Tuning a nanobody against a ribosomal protein acetyltransferase

The starting design is a 119-residue nanobody that sits with its three binding loops, the CDRs, against the strands and neighbouring loops of the [ribosomal protein bS18]-alanine N-acetyltransferase from Parashewanella. All structures and outcomes here come from computer prediction, and real binding may differ.

Target: MNTTAQNQFKFVTTKKQHLEQILEIENSAHSYPWSESNLSSCFSRLYHNTGVELNGKLVAFSIIHQVVDESTLMDICVHPNYQGFGFGKQLLIHAIDQAKNRNSAVMMLEVRASNHKALSLYEHLGFTETHRRKEYYQADSKREDAIMMELRFD

Starting design: QVQLQESGGGLVQAGGSLRLSCAASGSEIGFYNMGWYRQAPGKLRELVAAITRYGSTNYADSVKGRFTISRDNAKNTVYLQMNSLKAEDTAVYYCNAIDPGLGGIKNYWGQGTQVTVSS

Backbone model:
Amino acid sequence: MNTTAQNQFKFVTTKKQHLEQILEIENSAHSYPWSESNLSSCFSRLYHNTGVELNGKLVAFSIIHQVVDESTLMDICVHPNYQGFGFGKQLLIHAIDQAKNRNSAVMMLEVRASNHKALSLYEHLGFTETHRRKEYYQADSKREDAIMMELRFD
Amino acid sequence: QVQLQESGGGLVQAGGSLRLSCAASGSEIGFYNMGWYRQAPGKLRELVAAITRYGSTNYADSVKGRFTISRDNAKNTVYLQMNSLKAEDTAVYYCNAIDPGLGGIKNYWGQGTQVTVSS
Repeated sequence: MNTTAQNQFKFVTTKKQHLEQILEIENSAHSYPWSESNLSSCFSRLYHNTGVELNGKLVAFSIIHQVVDESTLMDICVHPNYQGFGFGKQLLIHAIDQAKNRNSAVMMLEVRASNHKALSLYEHLGFTETHRRKEYYQADSKREDAIMMELRFD
Repeated sequence: QVQLQESGGGLVQAGGSLRLSCAASGSEIGFYNMGWYRQAPGKLRELVAAITRYGSTNYADSVKGRFTISRDNAKNTVYLQMNSLKAEDTAVYYCNAIDPGLGGIKNYWGQGTQVTVSS
């Protein structure tokens, strides 16, 4: 089922009934996960939520907030057991395409300065740094910078 | 981490106006997408108005033309001007700050302010 399983993944719209699966992915993959309350608030108007389903199981998700022509990647997360197979990159490319289809002029995001893997991926896809928020993110005994990035479509 | 405090709620007659304020502390709201939500008894919390850090706005259909969201980054405050109020606008109104960052807490909420519109 190895190569065939990779070919049988699909993108799905995630809805409130997926919240438990989304919480599991979020809690397992992030050191500072969103609360259930925060995640559940993202099933409202202006949110565009997508998941990767592999053999009927949700293995990754993204949360996009879009107001008119401004979109923001609020969260993107791949379950640790399914990392390293390109699902995060494919999900992000899909989210970018969907934002373009909704006439977005820009997609914005913020990422920890220490997250070199994510930074490399975002730069590869054409995101550029616009600003740094000093000591923004919680880290163990100190705080670290957030790098704000944009991908413009116009 | 931003902390939000709403004010300006109260009792008002139908057809009247109120202006809600949301004062932020602990961080500058210039980096946040801001919004107002409301929750009536027995109903789900719903988005009423949103304003991005670049100033783009969106409104629920039920409040378009009556409500105006605005932000004053210098005062670290977001406003909701509510005109032509109706009984169905009765709810607890919550200020919301949306942090575009990945990894960590993304939504910040105030404690809410009650708006009651009498017929």

Residues are numbered sequentially along each chain, not by an antibody scheme. In CDR1, Phe31 rests on target His131, Arg133 and Met148. In CDR2, Thr52 and Ser56 hydrogen-bond to target Glu70. In CDR3, Asp99 forms a salt bridge with target Arg133 but lies near the like-charged target Glu110. Each trial makes substitutions in the reference, the best design so far.

Trial 1. Is Ile98 to Asn with Gly103 to Ser, both in CDR3, favourable or unfavourable for binding?

Prediction: Strongly unfavourable. In the reference, Ile98 packs against target Met74, while Gly103 only grazes target His30 and Tyr32. The variant cannot be placed reliably on the target. Losing a nonpolar contact with methionine may contribute, but either substitution could be responsible.

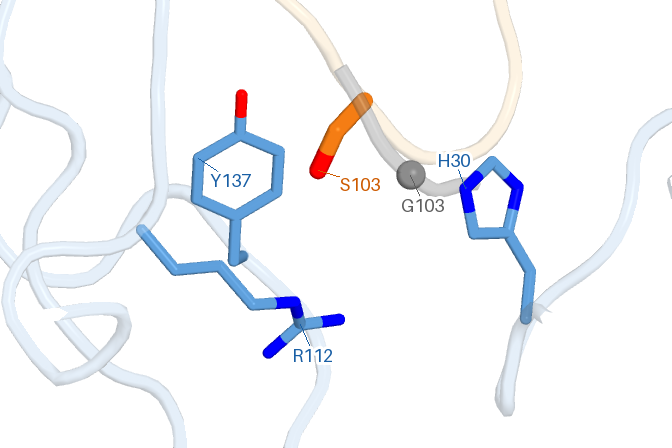
Gly103 to Ser, laid onto the reference pose near target His30, Arg112 and Tyr137, with the old side chain gray, the new one orange and target residues blue. Throughout, dashed lines are the polar contacts of just the one model drawn; the description keeps to bonds found in a majority of the models.

Trial 2. How does Tyr54 to Leu in CDR2, with Leu102 to Ser in CDR3, alter the way the binder recognises the target?

Prediction: Recognition improves. Leu54 gives up tyrosine's contacts with target Met108 and Glu150, but still lies against target Glu70 and adds a backbone hydrogen bond to it. Ser102 keeps a backbone bond to target Tyr137 while losing leucine's contacts with target Asp75, Glu110 and Tyr122. Elsewhere, binder Tyr32 bonds to target Arg133 and Pro100 settles against target Glu110. A small polar residue may suit the acidic surroundings of position 102, though the pair shares the credit. This variant becomes the reference.

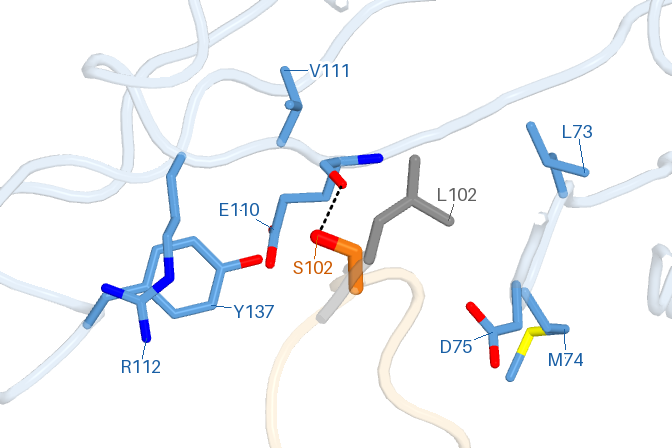
Leu102 to Ser, with target Asp75, Glu110 and Tyr137.

Trial 3. Should I expect Pro100 to Val and Gly103 to Leu, both in CDR3, to leave binding intact, or change it?

Prediction: Change it, much for the worse. Pro100 lies against target Glu110 in the reference, and Gly103 skims target Tyr32, Trp34 and Tyr137. No dependable pose emerges for the variant. Proline and glycine strongly influence backbone shape, so replacing both may unsettle this version of the loop.

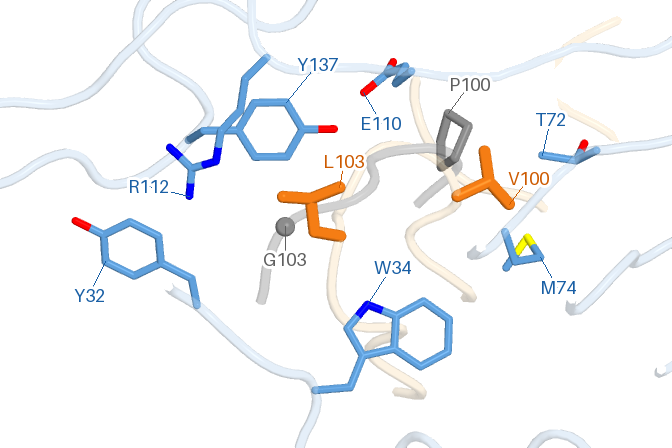
Pro100 to Val and Gly103 to Leu, with target Trp34, Met74, Glu110 and Tyr137.

Trial 4. With Phe31 to Tyr in CDR1 and Ile98 to Arg in CDR3, does the variant bind more tightly than the reference?

Prediction: No, far less tightly. Phe31 has been resting on target His131, Arg133 and Met148, with Ile98 at the edge of target Tyr47, His65 and Met74. The variant's position is uncertain, so new contacts cannot be read. An added hydroxyl or charge could be costly to bury here.

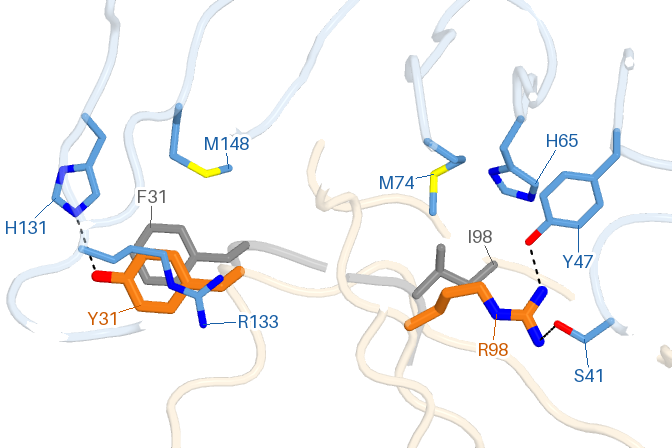
Phe31 to Tyr and Ile98 to Arg, with target His65, Met74, His131 and Met148.

Trial 5. How does a variant with Asn33 to His in CDR1 and Asn58 to Val in CDR2 fare against the reference?

Prediction: It fares much worse. His33 turns a glancing contact with target Thr72 into a hydrogen bond. Val58 stays against target Leu46 and reaches target Val67, but cannot keep asparagine's bond to target Arg45. Binder Pro100 and Gly101 also let go of target Glu110, which may outweigh new CDR3 bonds to target Trp34 and Tyr47.

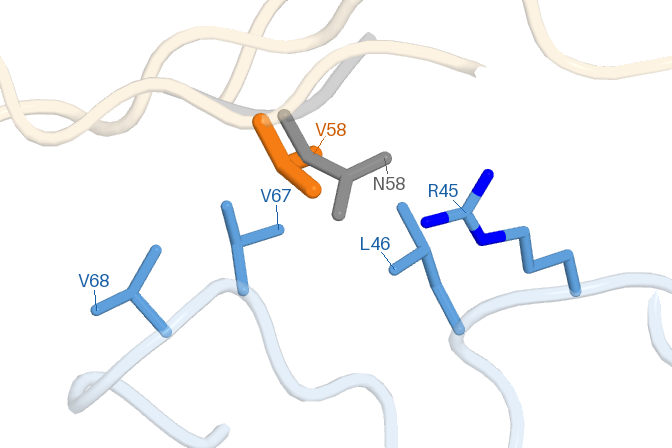
Asn58 to Val, with target Arg45, Leu46 and Val67.

Trial 6. Does Tyr32 to Thr in CDR1, with Gly101 to Ile in CDR3, sacrifice binding strength?

Prediction: Yes, strength is sacrificed. The shorter Thr32 loses tyrosine's hydrogen bond to target Arg133. Ile101 loses glycine's backbone bond to target Glu110 and only brushes the surface. Although Pro100 gains packing, Phe31 also slips off target Arg133, so lost anchoring plausibly explains the decline.

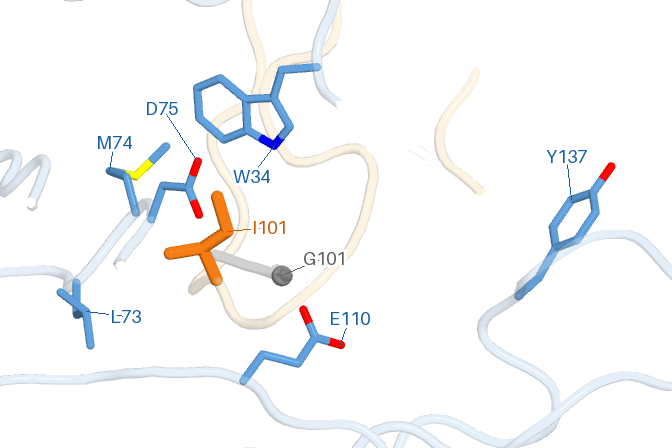
Gly101 to Ile, with target Trp34, Met74 and Glu110.

Trial 7. Is Arg53 to Pro in CDR2, with Lys106 to Arg in CDR3, favourable or unfavourable for binding?

Prediction: Unfavourable. Arg53 packs against target Met108, whereas the short proline ring merely grazes target Glu70. Arg106 retains lysine's contact with target Trp34 but loses target Met74. Withdrawing from these methionines probably costs nonpolar packing.

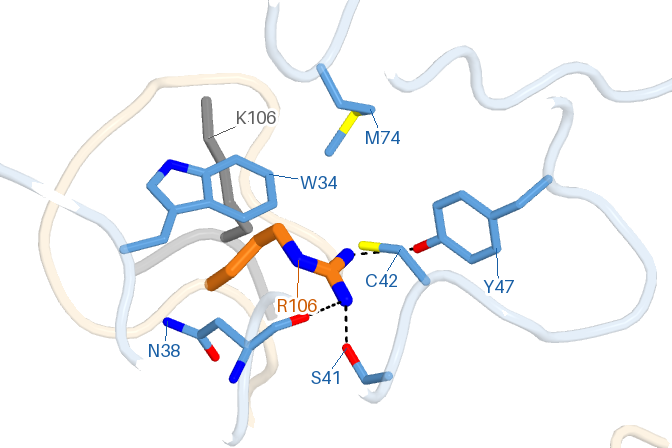
Lys106 to Arg, with target Trp34 and Met74.

Trial 8. How do Arg53 to Tyr, Thr57 to Met and Tyr59 to Gln around CDR2, with Pro100 to His in CDR3, alter recognition?

Prediction: Recognition worsens. Tyr53 keeps target Met108 and adds Met148, while His100 keeps target Glu110 and adds Thr72 and Met108. Positions 57 and 59 remain peripheral. Packing grows, so the contacts do not explain the decline.

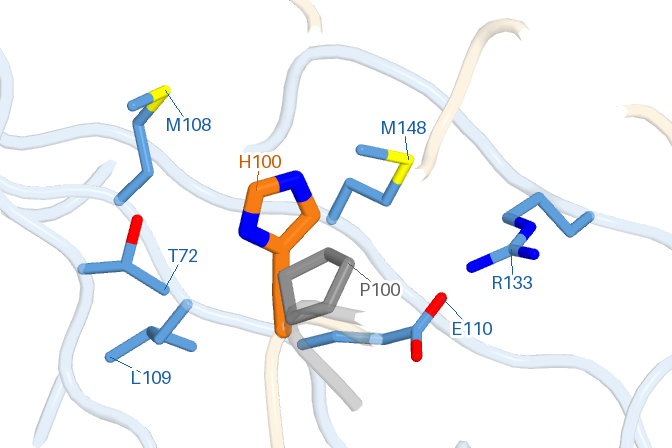
Pro100 to His, with target Thr72, Met108 and Glu110.

Trial 9. Should I expect Ile98 to His and Gly103 to Leu, both in CDR3, to leave binding intact, or change it?

Prediction: Change it, sharply for the worse. Both original residues touch the target only lightly, and the variant finds no trustworthy pose. Every polar replacement of Ile98 so far accompanies a large decline, suggesting a need for nonpolar character, although none is tested alone.

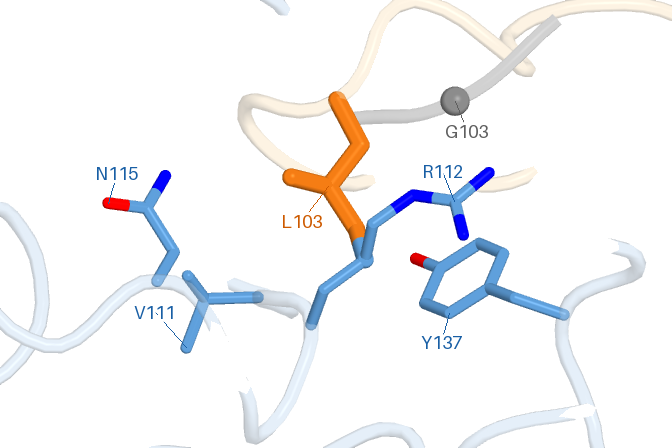
Gly103 to Leu, with target Arg112, Asn115 and Tyr137.

Trial 10. With Gly30 to Ile in CDR1, and Pro100 to Val, Gly103 to Leu and Ile105 to Pro in CDR3, does the variant bind more tightly than the reference?

Prediction: Yes, far more tightly, in a shifted pose. Ile30 meets target His131, where glycine made no lasting contact. Val100 moves from target Glu110 to His65 and Met74. Leu103 lies against target Tyr136 and Tyr137, with a backbone bond to target Asn38. Pro105 nestles against target Trp34, Cys42 and Met74, where isoleucine only skimmed Asn38. Ser102 gains hydrogen bonds to target Glu110, while binder Tyr32 loses its bond to target Arg133.

Val100 and Leu103 fare badly as a pair in trial 3, so adding Ile30 and Pro105 makes the difference. Proline may shape the loop so that its nonpolar side chains reach the target's aromatic and sulfur-containing residues. This variant becomes the reference.

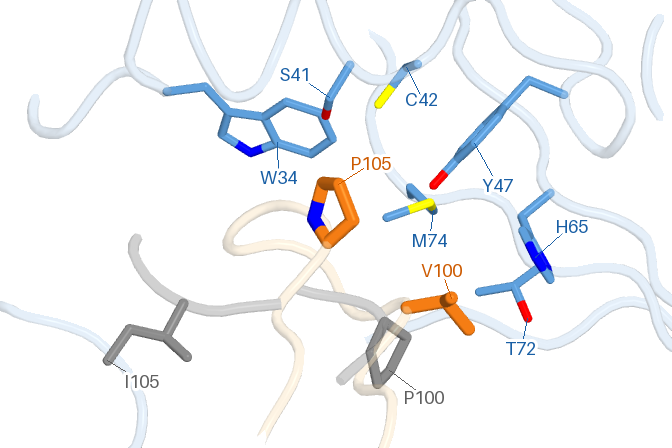
Pro100 to Val and Ile105 to Pro, with the old binder laid onto the new pose beside target Trp34, Cys42, His65 and Met74.

Trial 11. How does a variant with Thr52 to Tyr in CDR2 and Leu103 to Tyr in CDR3 fare against the reference?

Prediction: It fares worse. Tyr103 keeps leucine's contacts and adds a hydrogen bond to the backbone of target Gln138. Tyr52 packs on target Val67 and Val68 but loses threonine's packing and hydrogen bond with target Glu70. That loss, along with Ser102 no longer packing against target Glu110, may outweigh the gains.

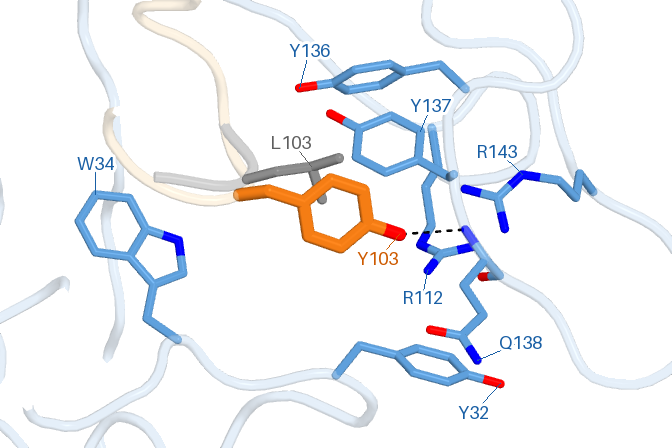
Leu103 to Tyr, with target Tyr136, Tyr137 and Gln138.

Trial 12. Does Ile30 to Ser in CDR1, with Arg53 to Phe in CDR2, sacrifice binding strength?

Prediction: Yes, a great deal. In the reference, Ile30 covers target His131, and Arg53 bonds to target Thr72 while lying along Met108. The variant has no convincing placement. Serine offers little nonpolar surface and the phenylalanine ring cannot donate that hydrogen bond, so either could hurt.

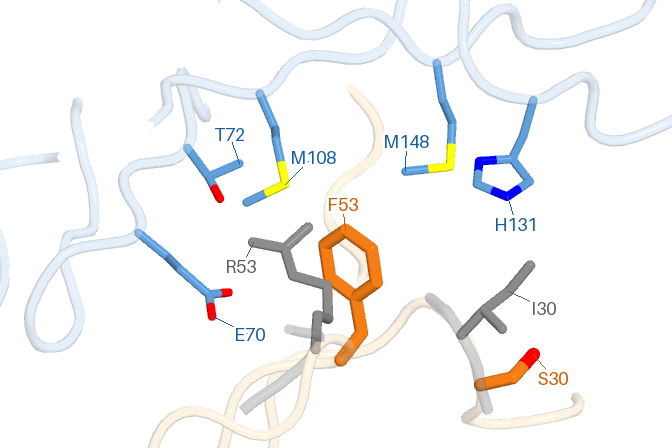
Ile30 to Ser and Arg53 to Phe, with target Thr72, Met108 and His131.

Trial 13. Are Ile30 to Pro in CDR1, Thr52 to Arg in CDR2, and Asp99 to Leu and Pro105 to Val in CDR3 favourable or unfavourable for binding?

Prediction: Strongly unfavourable. The replaced residues hold, in order, target His131, Glu70, Arg133 and the Trp34 patch, and no reliable pose remains. Leucine cannot form aspartate's salt bridge, but with all three loops disturbed, no single cause stands out.

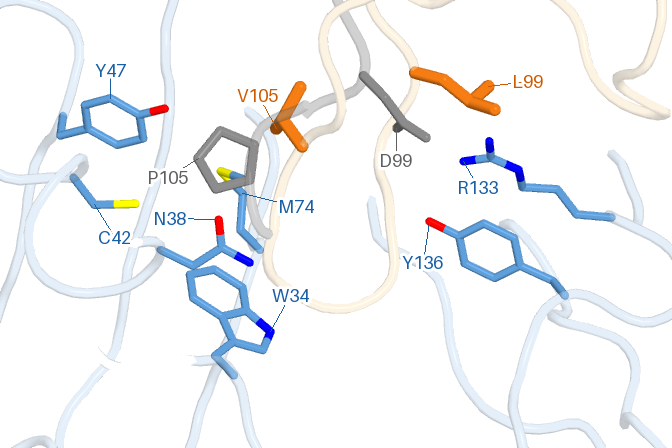
Asp99 to Leu and Pro105 to Val, laid onto the reference pose near target Trp34, Met74 and Arg133.

Trial 14. How does Asn33 to Leu in CDR1, with Ile98 to Leu in CDR3, alter recognition?

Prediction: Recognition improves. Leu33 packs against target Val67, which asparagine only grazed, a natural nonpolar match. Leu98 lightly touches target His65, where isoleucine had no persistent contact. CDR2 adjusts too: Thr52 moves from target Val67 to Val68, and Arg53 gains a salt bridge and backbone bond with target Glu70. The gain may therefore be partly indirect. This variant becomes the reference.

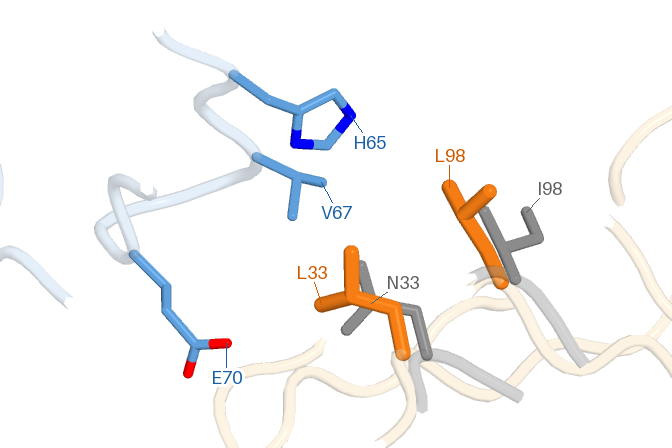
Asn33 to Leu and Ile98 to Leu, with target His65, Val67 and Glu70.

Trial 15. Should I expect Ile30 to Phe in CDR1, Thr52 to Lys and Leu54 to Val in CDR2, and Ser102 to Pro in CDR3 to leave binding intact, or change it?

Prediction: Change it, for the worse. Phe30 keeps target His131 and adds Met148, but Lys52 loses the hydrogen bond to target Glu70, and the shorter Val54 leaves target Val106 and Met108. Pro102, lacking both a hydroxyl and a backbone NH, gives up serine's bonds to target Glu110 and Tyr137. These losses probably outweigh the added packing.

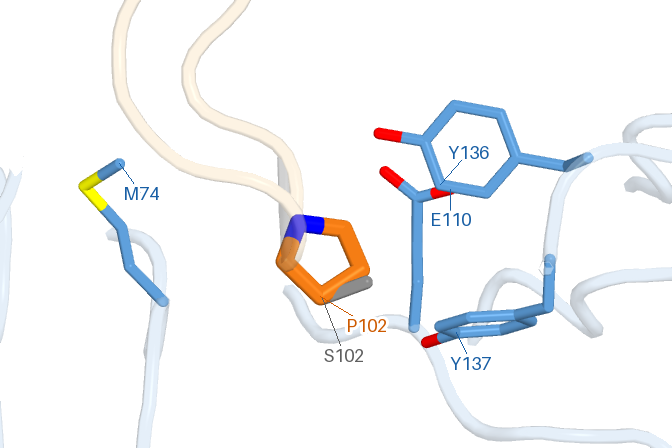
Ser102 to Pro, with target Glu110, Tyr136 and Tyr137.

The best design overall comes from trial 14 and carries forward the substitutions of trials 2 and 10. It has a confidently modelled interface and is predicted to bind far better than the starting design.

Final design: QVQLQESGGGLVQAGGSLRLSCAASGSEIIFYLMGWYRQAPGKLRELVAAITRLGSTNYADSVKGRFTISRDNAKNTVYLQMNSLKAEDTAVYYCNALDVGSLGPKNYWGQGTQVTVSS

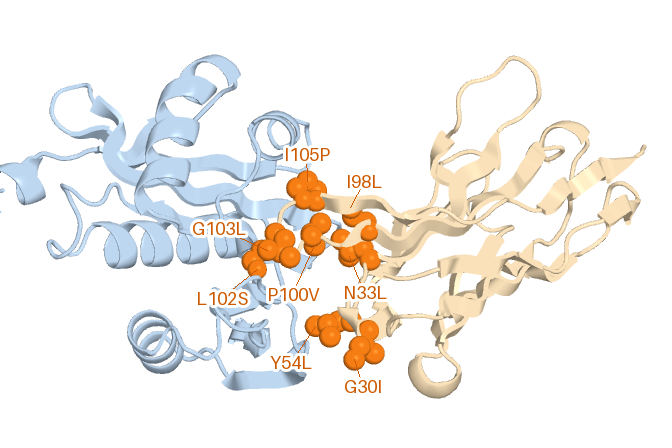
The final complex, with the target pale blue, the binder pale orange and side chains that differ from the start as orange spheres.

The predictions favour a binder that combines nonpolar packing with well-placed polar anchors. In CDR3, Val100 and Pro105 cover target Met74 and its neighbours, and Leu103 meets target Tyr136 and Tyr137. Position 102 suits a small hydrogen-bonding side chain facing target Glu110, and position 99 an acid facing target Arg133. In CDR2, the small hydroxyl-bearing Thr52 and the long, positive Arg53 hold target Glu70, while Leu54 reaches target Val106 and Met108. In CDR1, nonpolar side chains at 30, 31 and 33 cover target His131, Met148 and Val67.

The predictions argue against polar or charged residues at binder position 98, bulky ones at 52, replacing Arg53, and adding Val100 and Leu103 without the accompanying Ile30 and Pro105. Because substitutions come in groups, these preferences are inferences, and extra packing alone does not ensure better predicted binding.